# Reading a nanobody's interface with ThiS

We begin with a nanobody modelled against ThiS, a thiamine biosynthesis protein from Bacillota.

Target: MKEVNIKLCIPFKSEYTNKNIKFEVESSEEFEKKLIEFFFHNNLKEMIDSKTGFIKNIFAYVCNEKVYHNIKEIKLNNKNDLTIFAYILGG

Starting nanobody: QVQLVESGGGLVQPGGSLRLSCAASRSISSFLAIGWYRQAPGKERESVASHAVGRPPEYADSVKGRFTISRDNAKNTVYLQMNSLKPEDTAVYYCTTFSFTDLEWSWGQGTQVTVSS

This is the structural model for those sequences.
């Protein structure tokens, strides 16, 4: 089991920035599934691409001073502190 | 905390151009993302342009081909070049950044752009 602690930084949705979000997962694939479930259950469904069922490509993931743009590329350690930020697009 | 100050707004005729500037209190070379948002009266704030590290610049469909985001690291300044302006572009424009040091979004106070005959 790998621990992932998340700071979620979505502009104008500061209520999520202060949440202590923690997942226990065995893989990056399980992490992605849990994040999708979190979005559905926390009034963040607009973060999911309705055509694909995956997270919209509007996020970046900061881990160990490195920036990832695809959640599937993140290589998880046993303990991970992740900052996730969105560049929300209008229109 | 990064402080951001926008300038370059004003009144312009339809079809005109403006360049917005955003001066940062800290080196912008450490920013993971830069962006411009706008808010028109009675509307929600919307993203106009953004440029995150490792990605091409991205634009709202309504401004694609007309607006260009850029930066000058030597001057610690982020820009928004706005061409072919329309009345629908009338709004307060906000500069924003996501800094690696702070791991949070910072916002300026905004600059008014008014497109009217």
């Amino acid at each position: 089991m790998k621990e992932v602690n998340i700071k979620l930084c979505i502009p104008f949705k500061s209520e999520y920035t202060n949440k202590n979000i923690k997942f226990e997962v065995e893989s990056s694939e399980e992490f992605e599934k849990k994040l999708i479930e979190f979005f559905f259950h926390n009034n963040l469904k607009e973060m999911i691409d309705s055509k694909t069922g995956f997270i919209k490509n509007i996020f970046a993931y900061v881990c160990n001073e490195k920036v990832y743009h695809n959640i599937k590329e993140i290589k998880l350690n046993n303990k991970n502190d992740l900052t996730i930020f969105a560049y929300i697009l209008g229109g | 905390q990064v402080q951001l100050v926008e300038s370059g707004g004003g009144l312009v005729q339809p079809g005109g151009s403006l360049r917005l500037s955003c001066a940062a209190s800290r080196s912008i070379s450490s920013f993971l993302a830069i962006g411009w948002y706008r808010q028109a009266p009675g509307k929600e704030r919307e993203s106009v342009a953004s440029h995150a590290v490792g990605r091409p610049p991205e634009y709202a469909d309504s401004v694609k081909g007309r607006f260009t985001i850029s930066r000058d690291n030597a001057k610690n300044t982020v820009y928004l070049q706005m061409n072919s302006l329309k009345p629908e572009d009338t709004a307060v424009y906000y500069c924003t950044t996501f800094s690696f040091t702070d791991l949070e979004w910072s916002w300026g106070q905004g600059t008014q752009v008014t497109v009217s005959s």

Nothing here has been measured: every structure and every effect on binding is a prediction. Residues are numbered sequentially along each chain, without an antibody numbering scheme.

The nanobody's CDR3 lies across the target's Cys9, Pro11, Phe85 and Tyr87. CDR2 reaches the target's Asn57, His69 and Tyr87, CDR1 meets its Val67 and Phe85, and framework side chains gather around its Phe12. Each mutant is compared with the parent, the best design so far.

## 1. D102E

Asp102, in the binder's CDR3, only grazes the target's Lys7. Glutamate is predicted to leave binding about the same. Its longer acidic side chain still just brushes Lys7, and the parent stays.

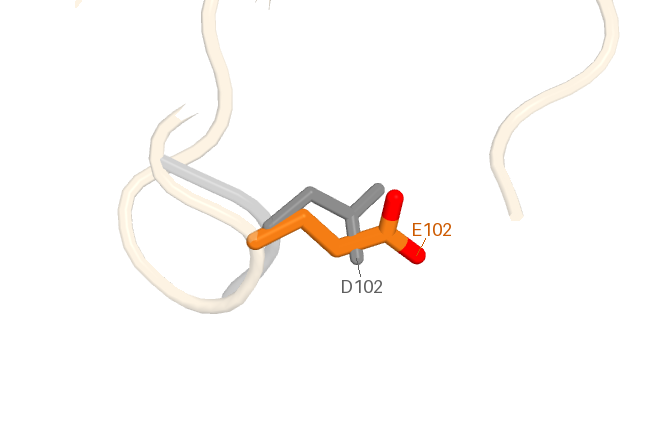
D102E, with no target residue near enough to draw; close-ups show old side chains in gray, new ones in orange and target residues in blue. These views use one predicted model apiece and draw its polar contacts as dashes; only those that persist from model to model count as bonds in the text.

## 2. S50W

Ser50 in CDR2 lightly touches the target's Tyr87 and Leu89. Tryptophan makes little predicted difference and is not kept. It rests against both, but the nanobody shifts toward the target's Phe59, and binder Leu32 leaves Val67 and Phe85. Gains and losses may cancel.

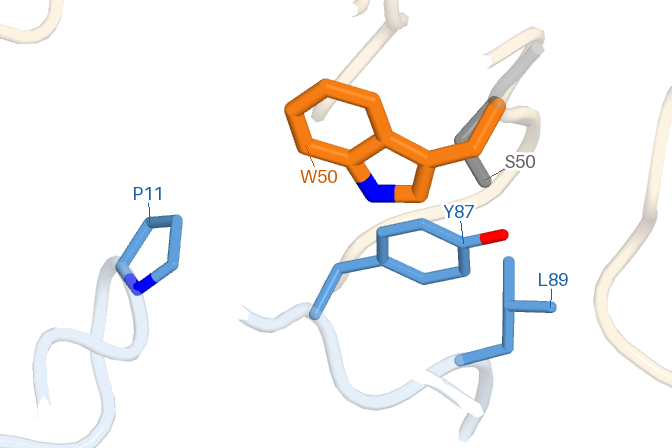
S50W near target Pro11, Tyr87 and Leu89, with the old binder overlaid on the new pose.

## 3. R55Y

Arg55 in CDR2 hydrogen-bonds to the target's Asn57 and Tyr87 and leans on His69. Tyrosine is predicted to impair binding, so arginine stays. The mutant cannot be placed reliably; perhaps a rigid ring cannot replace arginine's flexible reach and hydrogen-bond donors.

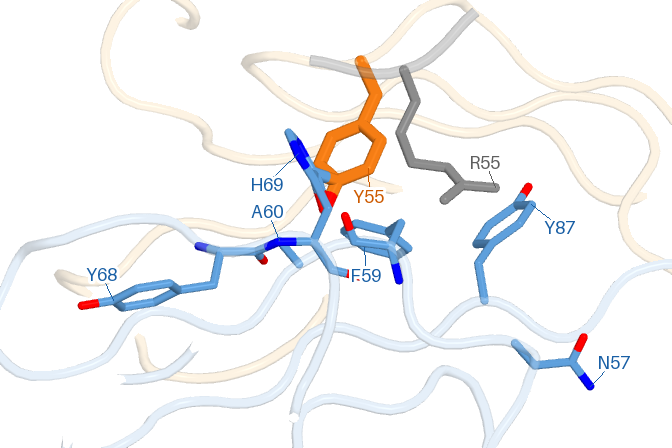
R55Y with target Asn57, His69 and Tyr87.

## 4. V53D/F98M

The backbone of CDR2's Val53 hydrogen-bonds to the target's His69, while CDR3's Phe98 sits against Cys9 and Phe85. The double mutant is predicted to bind worse and is dropped. Its placement is uncertain, and either the added charge or the lost ring could be responsible.

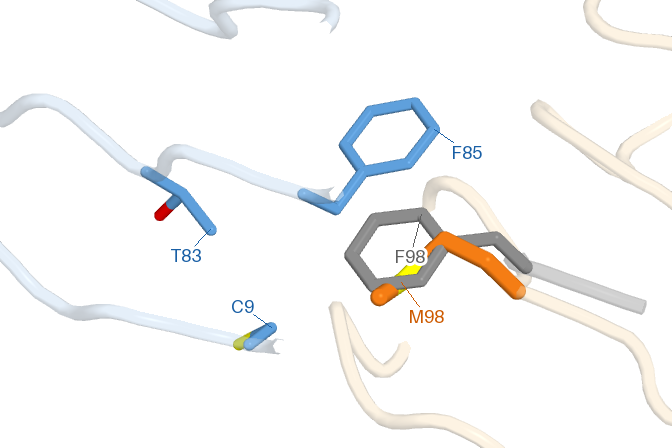
F98M with target Cys9, Thr83 and Phe85.

## 5. F98W

Now the binder's Phe98, against target Cys9 and Phe85, alone becomes tryptophan. This is predicted to impair binding, and phenylalanine stays. No dependable pose emerges, but the larger ring may fit poorly here.

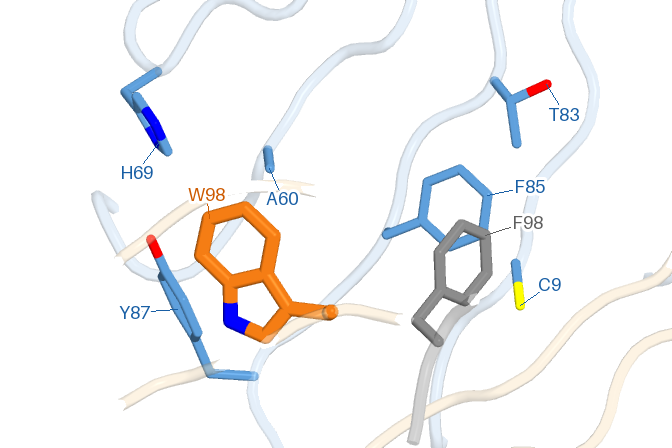
F98W with target Cys9, Phe85 and Tyr87.

## 6. W105F

Trp105 in CDR3 touches the target's Cys9, Pro11 and Tyr87 and hydrogen-bonds to the Cys9 backbone. Phenylalanine is predicted to improve binding, and this mutant becomes the parent. The hydrogen bond goes, while the ring keeps Cys9 and Pro11 and picks up Phe85. In this parent, nonpolar fit may matter more than that bond.

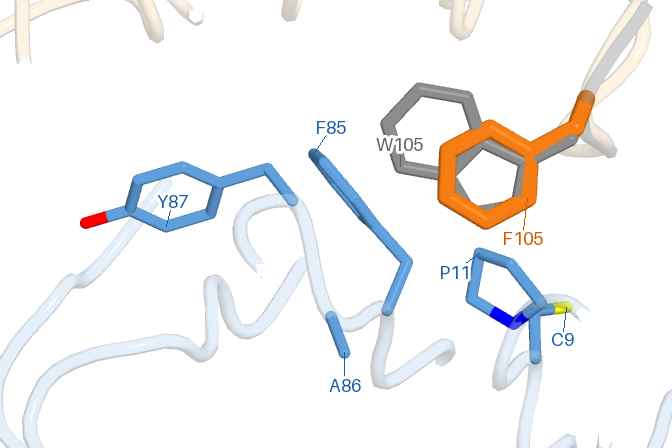
W105F with target Cys9, Pro11, Phe85 and Tyr87.

## 7. A52V

Ala52 in CDR2 rests on the target's Tyr87. With valine, predicted binding hardly changes, so the parent stands. Valine also reaches His69 and Phe85, and binder Val53 meets Val67, but binder Arg55 stops leaning on Tyr87. More contact need not mean a better design.

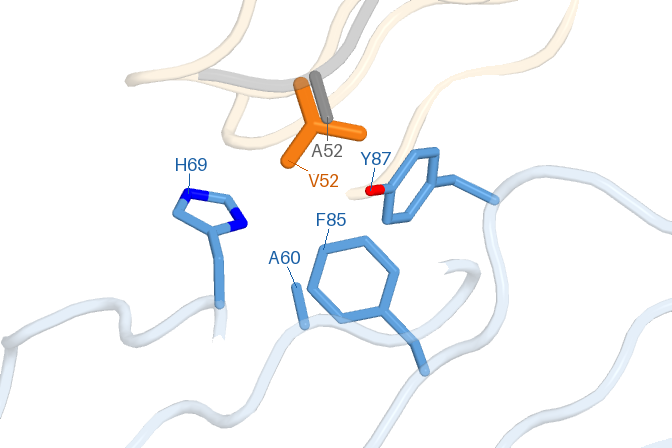
A52V with target His69, Phe85 and Tyr87.

## 8. A52V/F100R

The same substitution beside the target's Tyr87 now accompanies one at CDR3's Phe100, which touches Val62 and Glu65. The pair is predicted to bind better, and both are carried forward. Val52 meets Phe85 and Tyr87, and Arg100 hydrogen-bonds to the Glu65 backbone. Since A52V alone was neutral, arginine is the likelier contributor, perhaps suiting this acidic neighborhood.

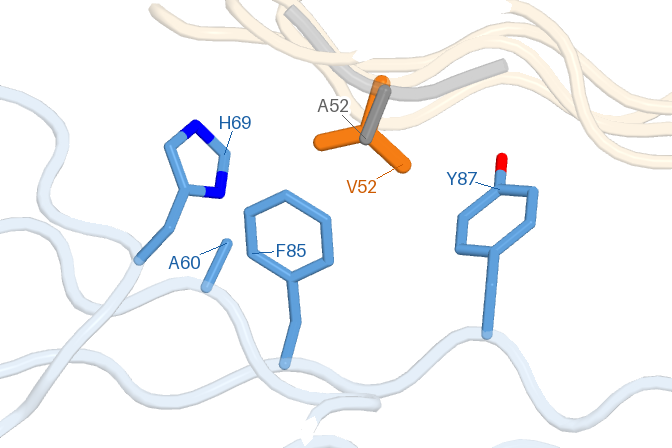
A52V, from the double mutant, with target His69, Phe85 and Tyr87.

## 9. R55Y

In this parent, binder Arg55 hydrogen-bonds to the backbone and side chain of the target's Asn57 and touches His69. Tyrosine is again predicted to impair binding and is rejected. It keeps His69 and bonds to the Val67 backbone, but abandons Asn57, suggesting that arginine's bonds there are hard to replace.

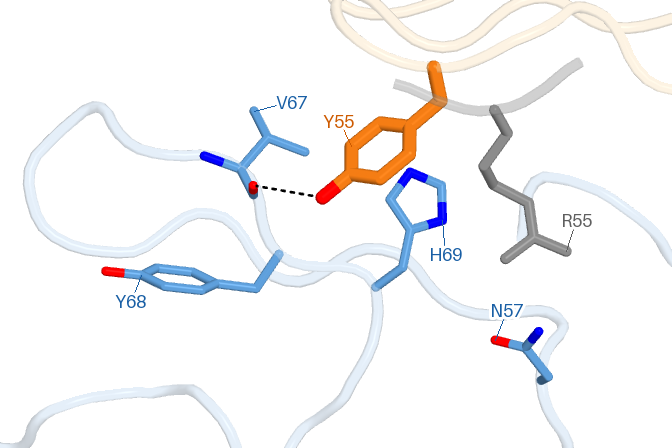
R55Y with target Asn57, Val67 and His69.

## 10. F105W

The binder's Phe105 now touches target Cys9, Pro11, Phe85 and Tyr87. Restoring tryptophan leaves predicted binding about level, and phenylalanine stays. The bond to the Cys9 backbone returns and framework contacts grow, while the ring loses Phe85. Phenylalanine's earlier advantage seems to depend on the surrounding sequence.

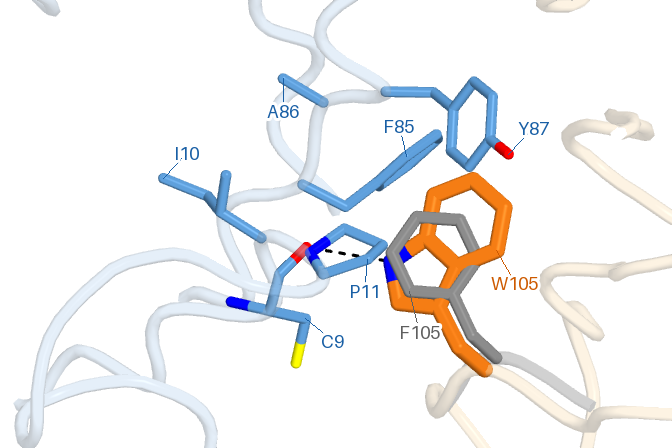
F105W with target Cys9, Pro11, Phe85 and Tyr87.

## 11. T96V

Thr96, at the base of CDR3, touches the target's Tyr87. Valine, similar in shape but lacking the hydroxyl, is predicted to bind about equally and is not adopted. It makes no lasting target contact, so threonine's probably contributes little.

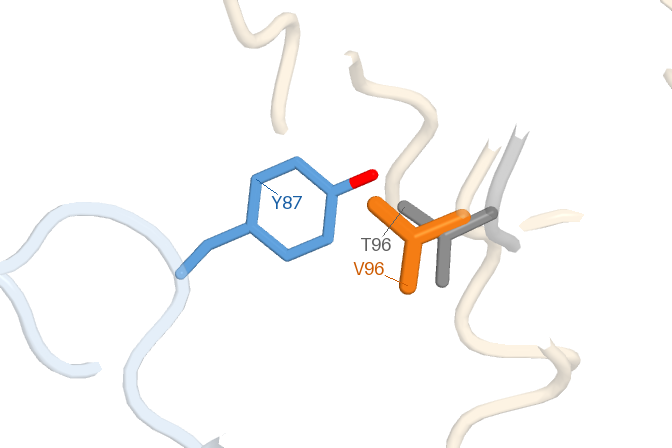
T96V with target Tyr87.

## 12. F98L

Here leucine replaces binder Phe98, the ring against target Cys9 and Phe85. The mutant is predicted to bind far worse and is discarded. Leucine keeps Phe85 but loses Cys9, and binder Leu103 loses its backbone bond to the target's Lys7. With tryptophan also unfavorable, the site seems to need phenylalanine's size and shape.

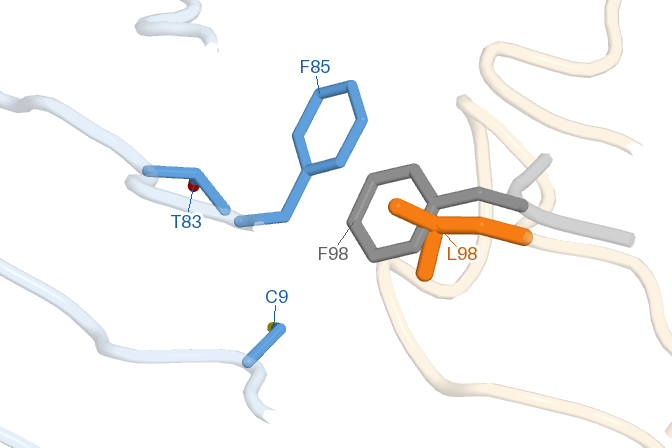
F98L with target Cys9, Thr83 and Phe85.

## 13. V52A

Binder Val52 touches the target's Phe85 and Tyr87. Returning to alanine has little predicted effect, and valine remains. Alanine holds only Tyr87, while binder Ser47 gains a backbone bond to Leu89. This further points to Arg100 as the source of the earlier pair's gain.

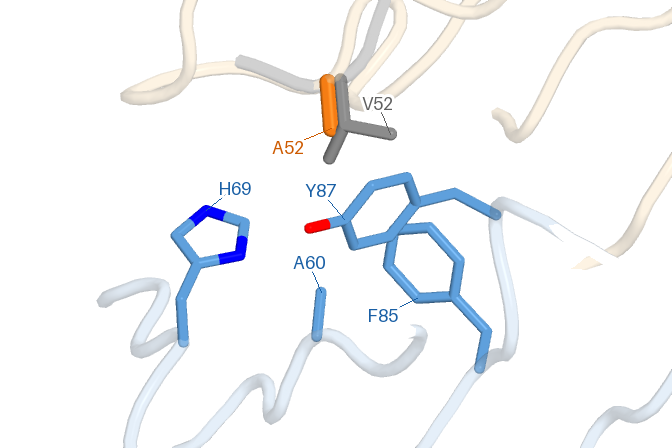
V52A with target His69, Phe85 and Tyr87.

## 14. A33P/V53P

Ala33 in CDR1 touches the target's Phe85 and Tyr87; binder Val53 touches Val67 and bonds through its backbone to His69. The prolines are predicted to impair binding severely and are dropped. The pose is unreliable. Proline restricts the backbone and lacks an amide hydrogen, which could matter at either position.

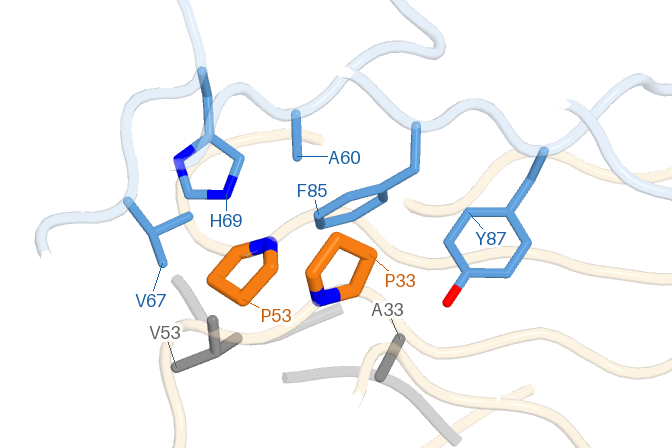
A33P/V53P with target Val67, His69, Phe85 and Tyr87.

## 15. L32D

Leu32 in CDR1 nestles against the target's Val62, Val67 and Phe85. With aspartate, the nanobody is predicted to bind much worse, so leucine stays. Asp32 finds no stable partner, and neighboring Ala33 loses Phe85. A short, charged side chain probably cannot cover this hydrophobic patch.

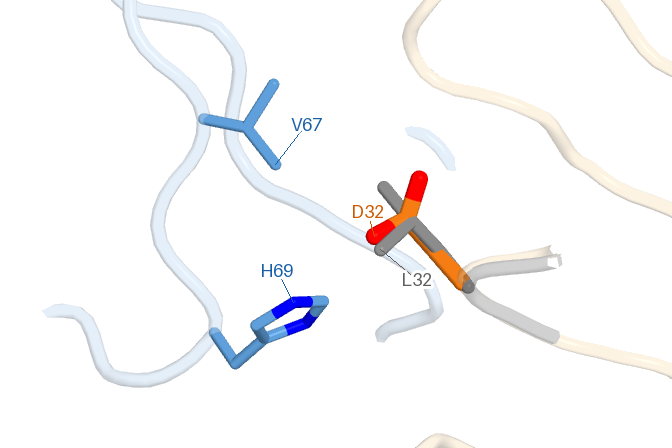
L32D near target Val67 and His69, with the old binder overlaid on the new pose.

## 16. A33D/F98L

Binder Ala33 touches target Phe85 and Tyr87, and binder Phe98 touches Cys9 and Phe85. Replacing both is predicted to impair binding greatly, and the parent stands. No trustworthy pose results. F98L alone was already very costly, so we cannot judge the aspartate separately.

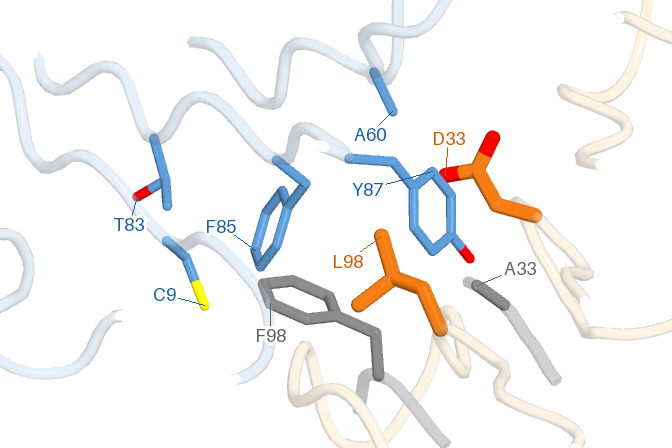
A33D/F98L with target Cys9, Phe85 and Tyr87.

## 17. S50M/T96W

The binder's Ser50 and Thr96 both touch the target's Tyr87. Enlarged together, they give a mutant predicted to bind far worse, which is set aside. Met50 keeps Tyr87 and Trp96 meets Pro11, but binder Leu32 and Ala33 lose Phe85. The added bulk may displace the nanobody, though neither substitution is tested alone.

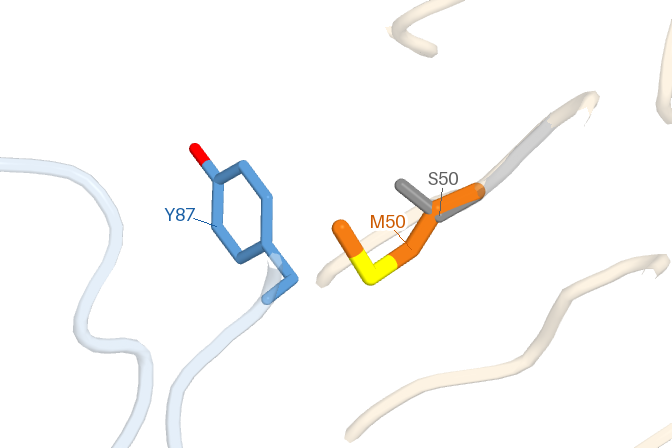
S50M beside target Tyr87, with the old binder overlaid on the new pose.

## 18. E58H

Glu58 in CDR2 has no consistent contact with the target. Histidine is predicted to improve binding and is kept. It settles against the target's Ile88, while binder Ser47 gains a backbone bond to Leu89 and Val52 reaches His69. A largely uncharged ring plausibly suits this hydrophobic loop better than a carboxylate.

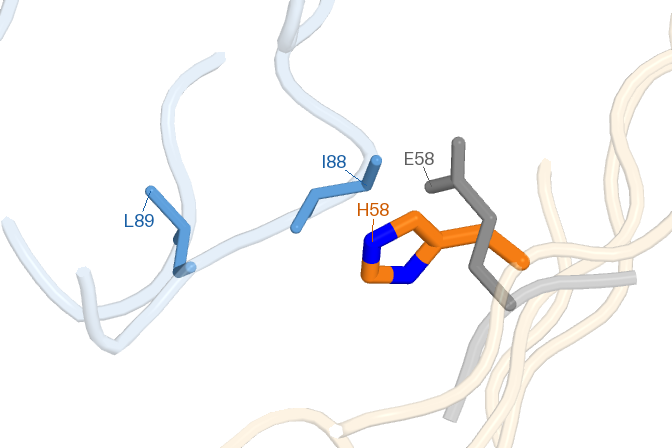
E58H with target Ile88 and Leu89.

## What ThiS wants from a binder

The best design carries A52V/E58H/F100R/W105F. It is predicted to bind far better than the starting nanobody, and its interface is modelled with confidence.

Final nanobody: QVQLVESGGGLVQPGGSLRLSCAASRSISSFLAIGWYRQAPGKERESVASHVVGRPPHYADSVKGRFTISRDNAKNTVYLQMNSLKPEDTAVYYCTTFSRTDLEFSWGQGTQVTVSS

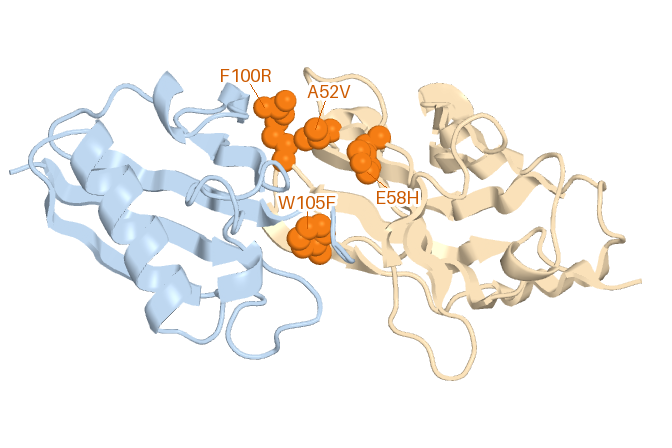
The final complex, with the target pale blue, the binder pale orange and the changed side chains as orange spheres.

The predictions favor closely fitted nonpolar cover for the target's Cys9, Pro11, Val67 and Phe85. On the binder, that means phenylalanine at 98, a hydrophobic side chain like leucine at 32, and an aromatic ring at 105, where phenylalanine matches or beats tryptophan. Position 52 accepts alanine or valine. Framework Tyr37, Arg45 and Trp107 surround the target's Phe12 throughout, though their importance is untested.

Around that core, the predictions favor binder Arg55 bonding to the target's Asn57, Arg100 by its Glu65, and His58 against its Ile88. They argue against aspartate at 32, tyrosine at 55, and leucine or tryptophan at 98. Paired prolines at 33 and 53, and added bulk at 50 and 96 together, are also best avoided.